# Side-chain swaps in a minibinder for a Subtercola DhaL domain-containing protein

The target is a DhaL domain-containing protein from Subtercola, or possibly one domain of it: MVVDACTSWQSSLSQDAATFPATQAQAAQSAAGAASSDSVWQPLASDMAELVALAGDTSSEGMAKGQELFTDLSTRCGEIGVTVSAG

The starting design is a 92-residue minibinder: SRREEEIRRRVLEIVREYTERPDPEKALRIVDQLIALLKRLDPDFMKEVFLEAVEILKRAAEEDPGKAEDIEAFLKPFAAHFNLVDNARLAQ

The predicted pose of the binder on its target:
């Protein structure tokens, strides 16, 4: 369910280094499942999958792309009622 | 500021110590310690210090290939956690 994906991603923002990667991977998997059932969710699923793949990228291009993807993720989750922000 | 410069020195000291004796079993705890320090800085200065730390880690891995794997075990989660913090602030 996409609400669960957004809620899990929001939760990951306050987790420690040992915990947040698994939470984000699970959120991305949930979003991919939602997109399989309804293609309207494909952009959100792509945002999450790409952010997981970019984790740890130290290049300026990768960091800029990550900011763009996260902003889009936050906007899309907000449209369904889930606030995804650091606080 | 003097306090922010002290935080920078502490962050870089921890990073240099890791490059001397890399220990993947401690890496995530050290990452959490570094991120907590970096979050106390002004956002632009935080990014400057992070990039300085990354350069130290990359250079150490290049200079000693025998440490490269253990340094990468720290660098990847360090960068991932920094990016999470930096991106989340932009969505506020």
């Amino acid at each position: 369910m996409v609400v669960d994906a957004c809620t899990s991603w929001q939760s990951s923002l306050s987790q420690d280094a040992a915990t947040f990667p698994a939470t984000q991977a699970q959120a991305a998997q949930s979003a991919a499942g939602a997109a399989s059932s309804d293609s309207v969710w494909q952009p959100l699923a792509s945002d999450m999958a790409e952010l997981v793949a970019l984790a740890g990228d130290t290049s300026s291009e990768g960091m800029a792309k990550g900011q763009e993807l996260f902003t889009d993720l936050s906007t899309r989750c907000g449209e369904i009622g889930v606030t995804v922000s650091a606080g | 500021s003097r306090r922010e410069e002290e935080i920078r020195r502490r962050v870089l000291e921890i990073v240099r110590e890791y490059t001397e004796r890399p220990d993947p079993e401690k890496a995530l705890r050290i990452v959490d310690q570094l991120i907590a320090l970096l979050k106390r800085l002004d956002p632009d200065f935080m990014k400057e210090v992070f990039l300085e730390a990354v350069e130290i880690l990359k250079r150490a891995a290049e200079e000693d290939p025998g440490k490269a794997e253990d340094i990468e075990a720290f660098l990847k989660p360090f960068a991932a956690h920094f990016n999470l913090v930096d991106n989340a602030r932009l969505a506020q």

The site combines helical and loop surfaces. The target's helices offer the hydrophobic side chains of Leu13, Phe20, Met63 and Phe70, along with Gln67, while its loops contribute Gln15 to Ala18, Gly56 to Thr58, and Ala86. Binder helix 2 meets the first of these loops, and helix 3 meets the target's Thr58 and Met63. Helix 4 runs across the site, from binder Ala79 to Ala91.

All structures and outcomes here are computed predictions, and nothing has been measured in an assay. Each round makes two swaps in the baseline, the best binder design so far, so its outcome belongs to the pair.

## Round 1

With isoleucine in place of Leu28 and tyrosine in place of Phe50, predicted binding is essentially unchanged. Ile28 rests on the target's Ala17 and Ala18 as the leucine does, and Tyr50 keeps an aromatic ring against target Met63. Binder Leu75 picks up target Thr58, while binder Val31 loses target Ala17. These conservative swaps seem tolerated, but the starting design remains the baseline.

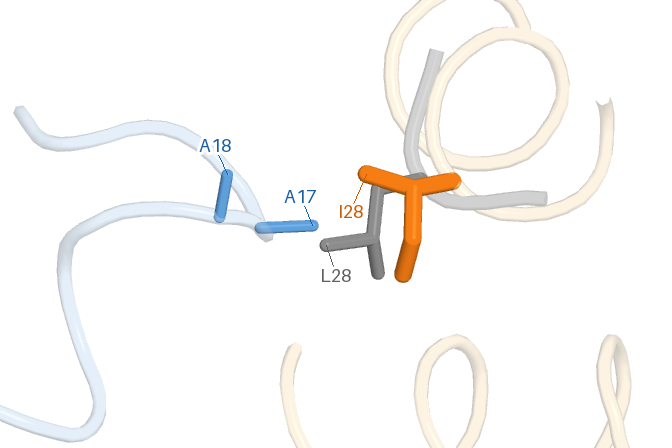
Isoleucine (orange) in place of Leu28 (gray), with the target's Ala17 and Ala18 in blue. Throughout, dashed lines are the polar contacts of just the one model drawn; a bond that most other predictions lack is treated as absent in the text.

## Round 2

Given asparagine in place of Asp64 and histidine in place of Asp86, the design is predicted to bind far better than the baseline. Binder position 64 lies in a loop and has no lasting contact with the target in either form. On helix 4, Asp86 only grazes target Gln67, and His86 has no regular partner. The contacts do not explain the gain, though removing two negative charges may suit a target that is acidic overall. Both swaps enter the baseline.

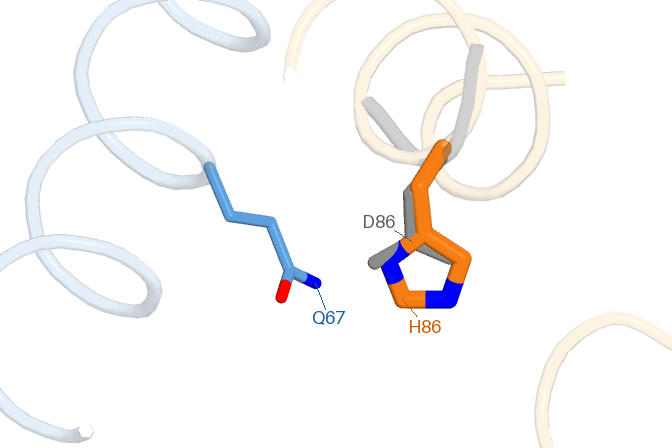
Histidine in place of Asp86, with the target's Gln67.

## Round 3

For lysine in place of Phe50 and phenylalanine in place of Arg89, the predicted verdict is a badly impaired binder. Phe50 lies against target Met63, a favorable pairing of ring and thioether that Lys50 fails to keep. Position 89 just brushes target Ala86 either way, so the lost ring is the likelier cause. Neither swap is kept.

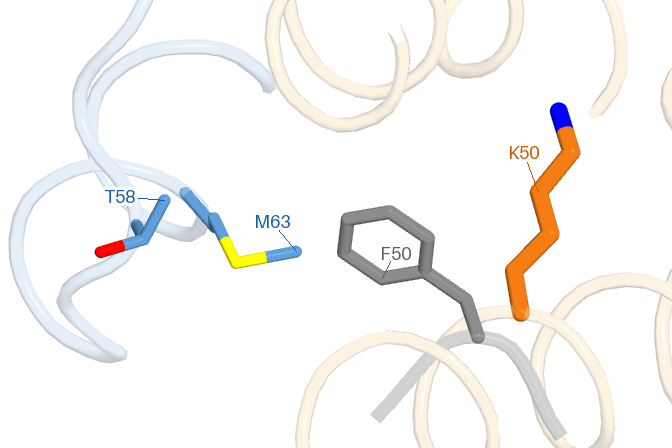
Lysine in place of Phe50, with the target's Thr58 and Met63.

## Round 4

Putting phenylalanine in place of Asp32 and methionine in place of Lys58 yields a far looser binder in the prediction. In the baseline, Asp32 hydrogen-bonds to the backbone of target Ala17, despite the like charge of target Asp16 nearby, and Lys58 hydrogen-bonds to target Thr58. Neither hydrophobic replacement is suited to those jobs. The variant cannot be placed reliably on the target, so its new contacts are unknown, and the baseline stands.

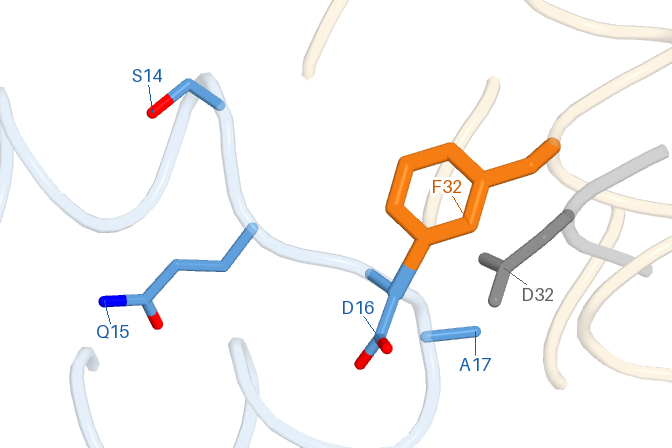
Phenylalanine in place of Asp32, with the target's Ser14 to Ala17.

## Round 5

The effect of lysine in place of Asp32 and serine in place of Asn87 is to reduce predicted binding sharply. One might expect Lys32 to pair with target Asp16, but it finds no stable partner, and binder Leu28 and Val31 both lose target Ala17. The shorter Ser87 keeps target Phe70 but gives up Gln67. A new contact between binder Ala80 and target Phe20 apparently cannot compensate, and the pair is dropped.

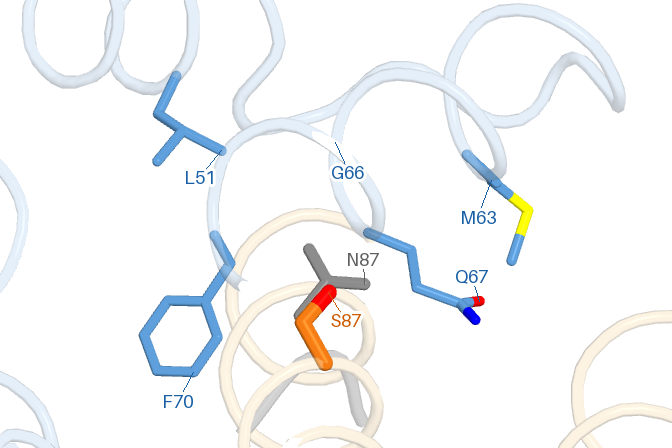
Serine in place of Asn87, with target residues including Gln67 and Phe70.

## Round 6

With asparagine in place of Ala79 and tyrosine in place of Leu84, the design is predicted to bind far worse than the baseline. Ala79 sits against target Gly56, and Leu84 against the target's hydrophobic Leu13 and Phe20. Both swaps add bulk and polarity where helix 4 seems to fit closely. Crowding is plausible, but there is no trustworthy model of this complex to confirm it. The baseline is unchanged.

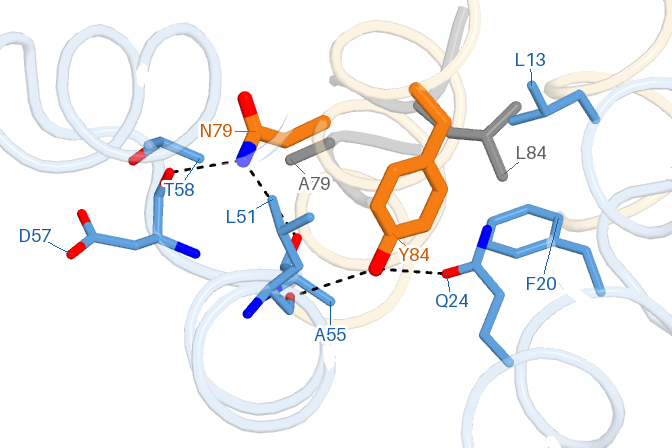
Tyrosine in place of Leu84 and asparagine in place of Ala79, with target residues including Leu13, Phe20 and Ala55.

## Round 7

For glutamate in place of Lys47 and leucine in place of Phe50, the computed verdict is a much poorer binder. These helix 3 positions trade roles at target Met63: Glu47 settles against it where the lysine hardly reaches, while Leu50 only skims it. Taken with rounds 1 and 3, this suggests that position 50 needs an aromatic ring, and that hydrophobicity alone is insufficient. The charge reversal may also contribute, and both swaps are discarded.

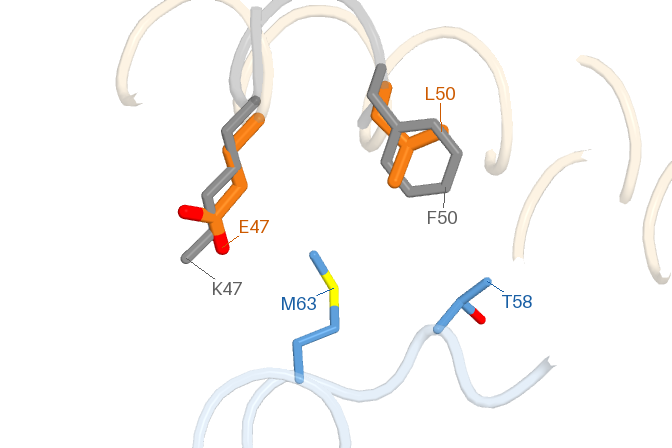
Leucine in place of Phe50 and glutamate in place of Lys47, with the target's Thr58 and Met63.

## Round 8

Serine in place of Asp42, together with alanine in place of Pro77, yields a binder predicted to be tighter. Neither position holds a contact with the target before or after, so the interface offers no direct explanation. Alanine restores a backbone amide hydrogen in helix 4 and may steady the stretch leading into binder Ala79, while Ser42 removes another negative charge from a loop. Both are carried into the new baseline.

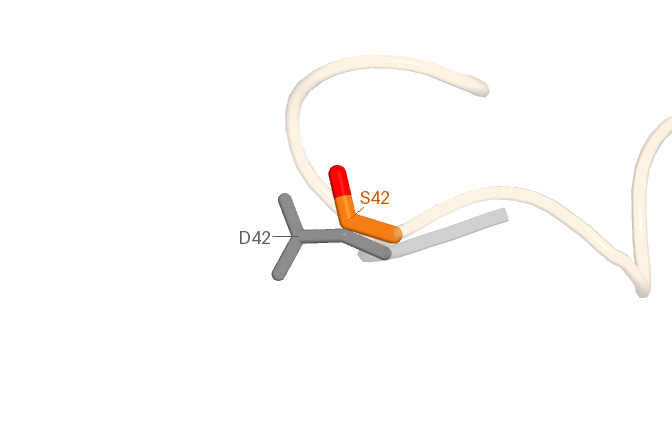
Serine in place of Asp42, with no target residue near enough to show.

## Round 9

Isoleucine in place of Leu34 and lysine in place of Glu62 do essentially nothing to predicted binding. These positions, on helices 2 and 3, do not engage the target with either side chain. Since this pair also makes the binder more positive, net charge alone seems an incomplete account of the earlier gains. The round 8 design stays as the baseline.

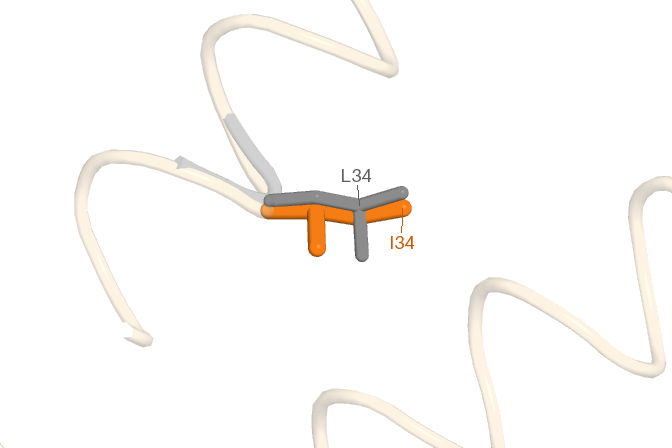
Isoleucine in place of Leu34, with no target residue close by.

## Round 10

Carrying glutamate in place of Asp32 and phenylalanine in place of Ala79, the design is expected to bind far worse. Glutamate keeps the charge, but its extra length could spoil the hydrogen bond to the backbone of target Ala17. Phenylalanine puts a ring where a methyl group meets target Gly56. The modelled placement is too uncertain to check either idea, and neither swap is adopted.

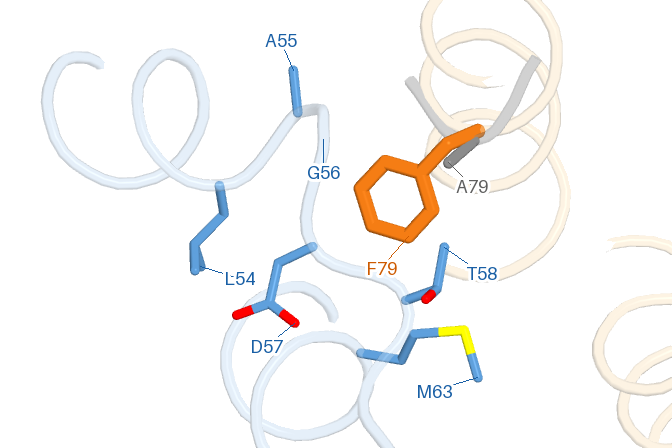
Phenylalanine in place of Ala79, with the target's Leu54 to Thr58 and Met63.

## Round 11

On valine in place of Lys58 and tryptophan in place of Phe82, the prediction is a severely weakened binder. Valine's side chain cannot hydrogen-bond to target Thr58 and loses touch with the target. Trp82 still meets target Met63, but binder Phe50 no longer does, perhaps displaced by the larger ring. Binder Ala88 also loses target Phe70, although binder Gln92 gains target Ala86. The baseline holds.

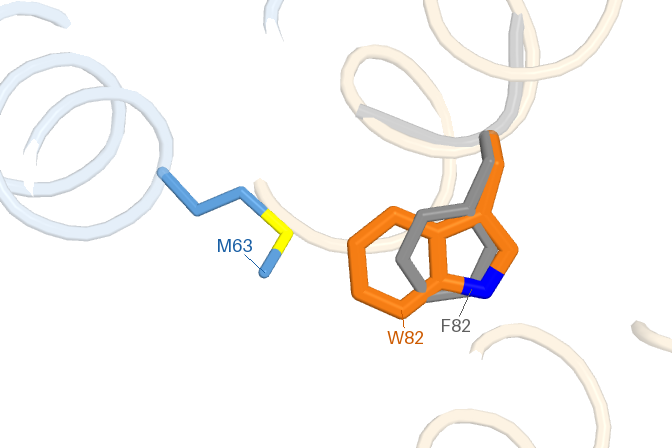
Tryptophan in place of Phe82, with the target's Met63.

## Round 12

Introducing valine in place of Ala79 and methionine in place of Gln92 gives much looser computed binding. Locally, both add contact: Val79 reaches target Thr58 as well as Gly56, and Met92 lies more fully on target Ala86. Elsewhere, binder Phe50 and Val54 lose the target's Met63 and Thr58, and the backbone hydrogen bond between binder Ala80 and target Ala55 disappears. The branched valine may be wedging the surfaces apart, and the pair is set aside.

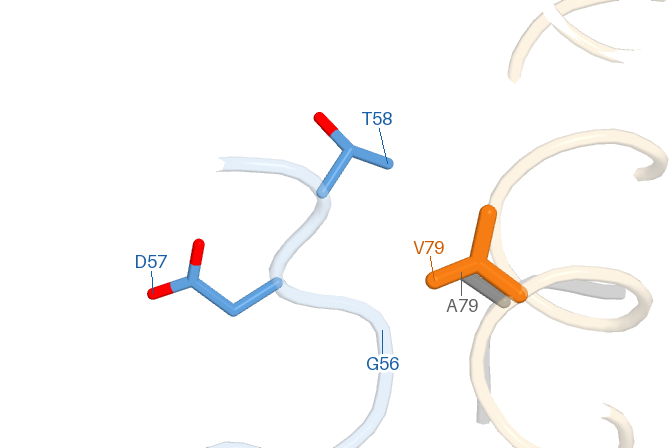
Valine in place of Ala79, with the target's Gly56, Asp57 and Thr58.

## Round 13

Arginine in place of Leu28 and valine in place of Leu90 reduce predicted binding, though less drastically. Arg28 still covers the target's Ala17 and Ala18, but brings a charge to a small nonpolar patch. Val90 is shorter than leucine and scarcely reaches target Gln67. Either could account for the loss, and neither is retained.

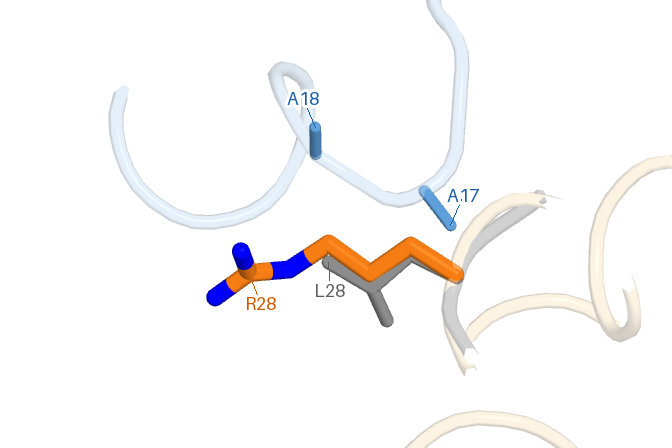
Arginine in place of Leu28, with the target's Ala17 and Ala18.

## Round 14

With methionine in place of Leu28 and leucine in place of Ala79, the design binds far worse than the baseline, according to the prediction. No dependable arrangement of the complex emerges. Methionine seems a mild change against the target's Ala17 and Ala18, so suspicion falls again on extra bulk facing target Gly56. The baseline stays.

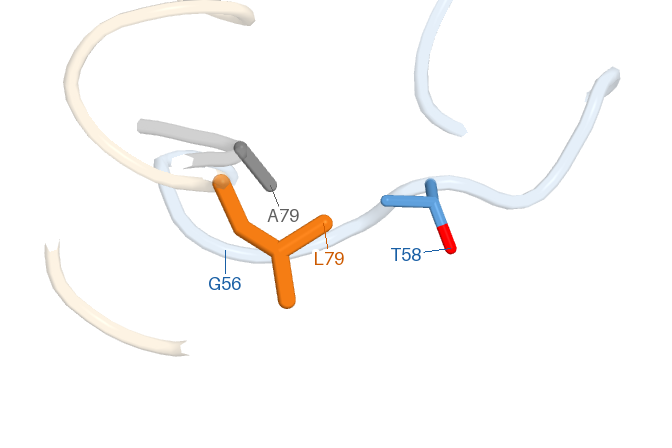
Leucine in place of Ala79, with the target's Gly56 and Thr58.

## Round 15

For asparagine in place of Asp32 and phenylalanine in place of Ala79, the modelled verdict is a greatly impaired binder. Asn32 keeps the bond to the backbone of target Ala17 and removes the like charge beside target Asp16, which looks harmless.

Phe79, however, leaves target Gly56 for Thr58 and Met63. Binder Ala80 loses its backbone bond to target Ala55, and binder Val54 loses target Thr58, whose bond from binder Lys58 shifts to the backbone. Binder Leu75 and Lys76 gain contacts on the same loop. The ring appears to force a less favorable seating, and the swaps are not kept.

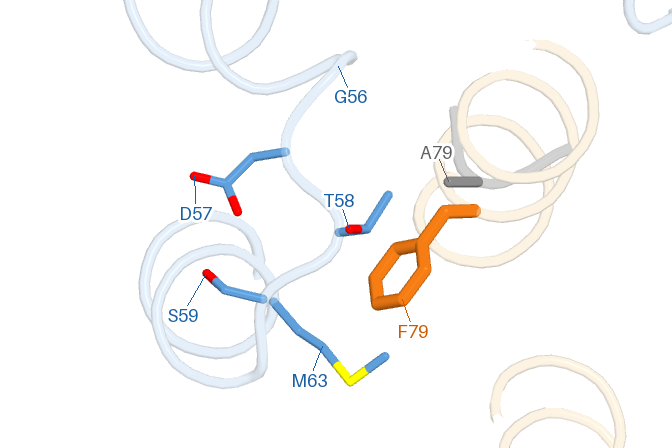
Phenylalanine in place of Ala79, with the target's Gly56 to Ser59 and Met63.

## Round 16

Histidine in place of Leu90, with tyrosine in place of Gln92, yields a binder predicted to be far looser. His90 stays on target Gln67, where binder His86 now joins it. At position 92, a glancing contact with target Ala86 gives way to equally faint ones with the target's Ser74 and Ser85. These small changes do not explain so large a drop. The baseline is unchanged.

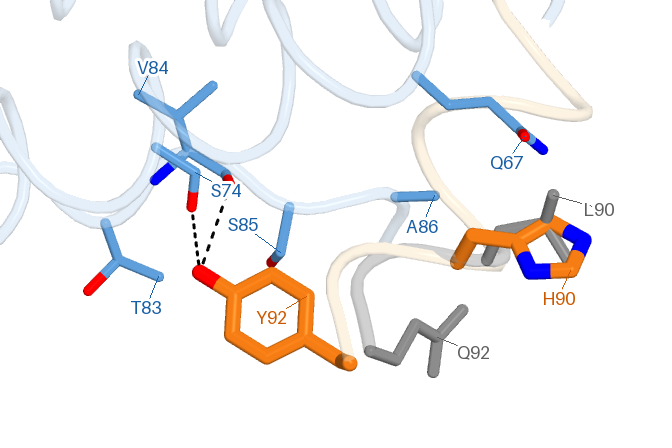
Tyrosine in place of Gln92 and histidine in place of Leu90, with target residues including Gln67, Ser74, Ser85 and Ala86.

## Round 17

Isoleucine in place of Val31 and tyrosine in place of His81 leave predicted binding about where it is. Ile31 keeps target Ala17. Tyr81 keeps the target's Asp16, Ala17 and Phe20 and adds a hydrogen bond to the backbone of its Gln15. That gain may be offset, since binder Asp32 stops resting on target Asp16 and binder Lys58 loses its bond to target Thr58. Neither swap is carried forward.

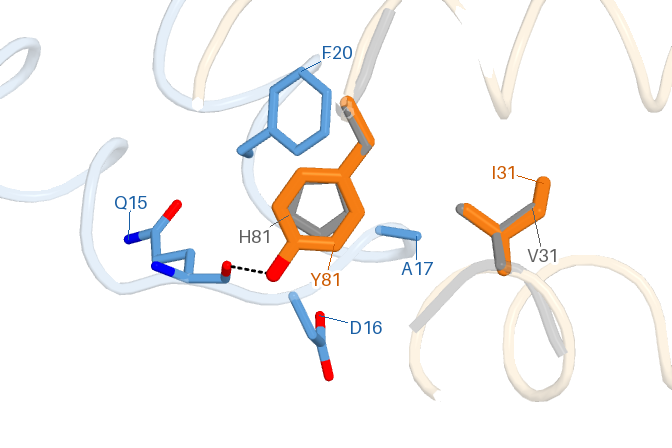
Tyrosine in place of His81 and isoleucine in place of Val31, with the target's Gln15, Asp16, Ala17 and Phe20.

## The final design

The best design overall is the one from round 8: SRREEEIRRRVLEIVREYTERPDPEKALRIVDQLIALLKRLSPDFMKEVFLEAVEILKRAAEENPGKAEDIEAFLKAFAAHFNLVHNARLAQ

It carries serine in place of Asp42, asparagine in place of Asp64, alanine in place of Pro77 and histidine in place of Asp86. It is predicted to bind far better than the start, with a confidently modelled interface, yet none of these new residues consistently touches the target.

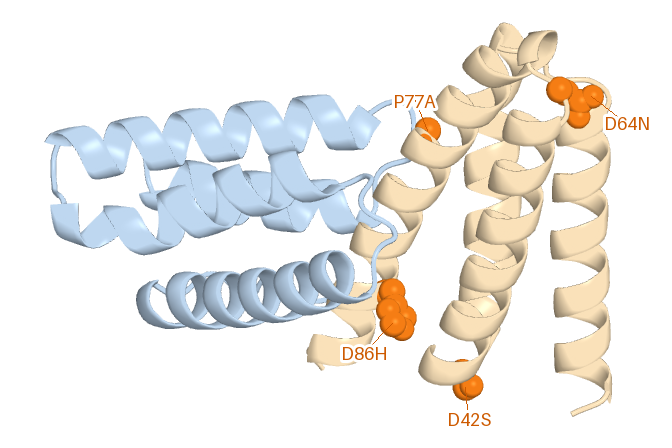
The whole final complex, with the target pale blue, the binder pale orange and the side chains that differ from the start as orange spheres.

## What this target wants from a binder

The predictions favor a binder whose helix 4 lies close against the target's Ala55 to Asp57, with binder Ala80 and Asn83 hydrogen-bonding to that backbone. Position 79 is best kept small, as every variant with something larger than alanine fares far worse. Further along, the favored design sets Leu84 on the target's Leu13 and Phe20, uses Asn87, Ala88 and Ala91 to cover target Phe70, and rests Leu90 on target Gln67.

Around target Met63, the predictions favor aromatic rings from the binder: phenylalanine or tyrosine at 50 and phenylalanine at 82. Binder Val54 and Lys58 engage the nearby target Thr58. At the target's Ala17 loop, they favor aliphatic residues at binder positions 28 and 31, histidine or tyrosine at 81, and a short hydrogen-bonding side chain at 32, where aspartate is the best supported.

Because the swaps come in pairs, these preferences are inferences. They argue against adding bulk at 79, removing the ring at 50, or sacrificing the hydrogen bonds at 32 and 58 for hydrophobic side chains. The predicted gains come from leaving the contact residues intact while replacing aspartates and a helical proline outside the main interface.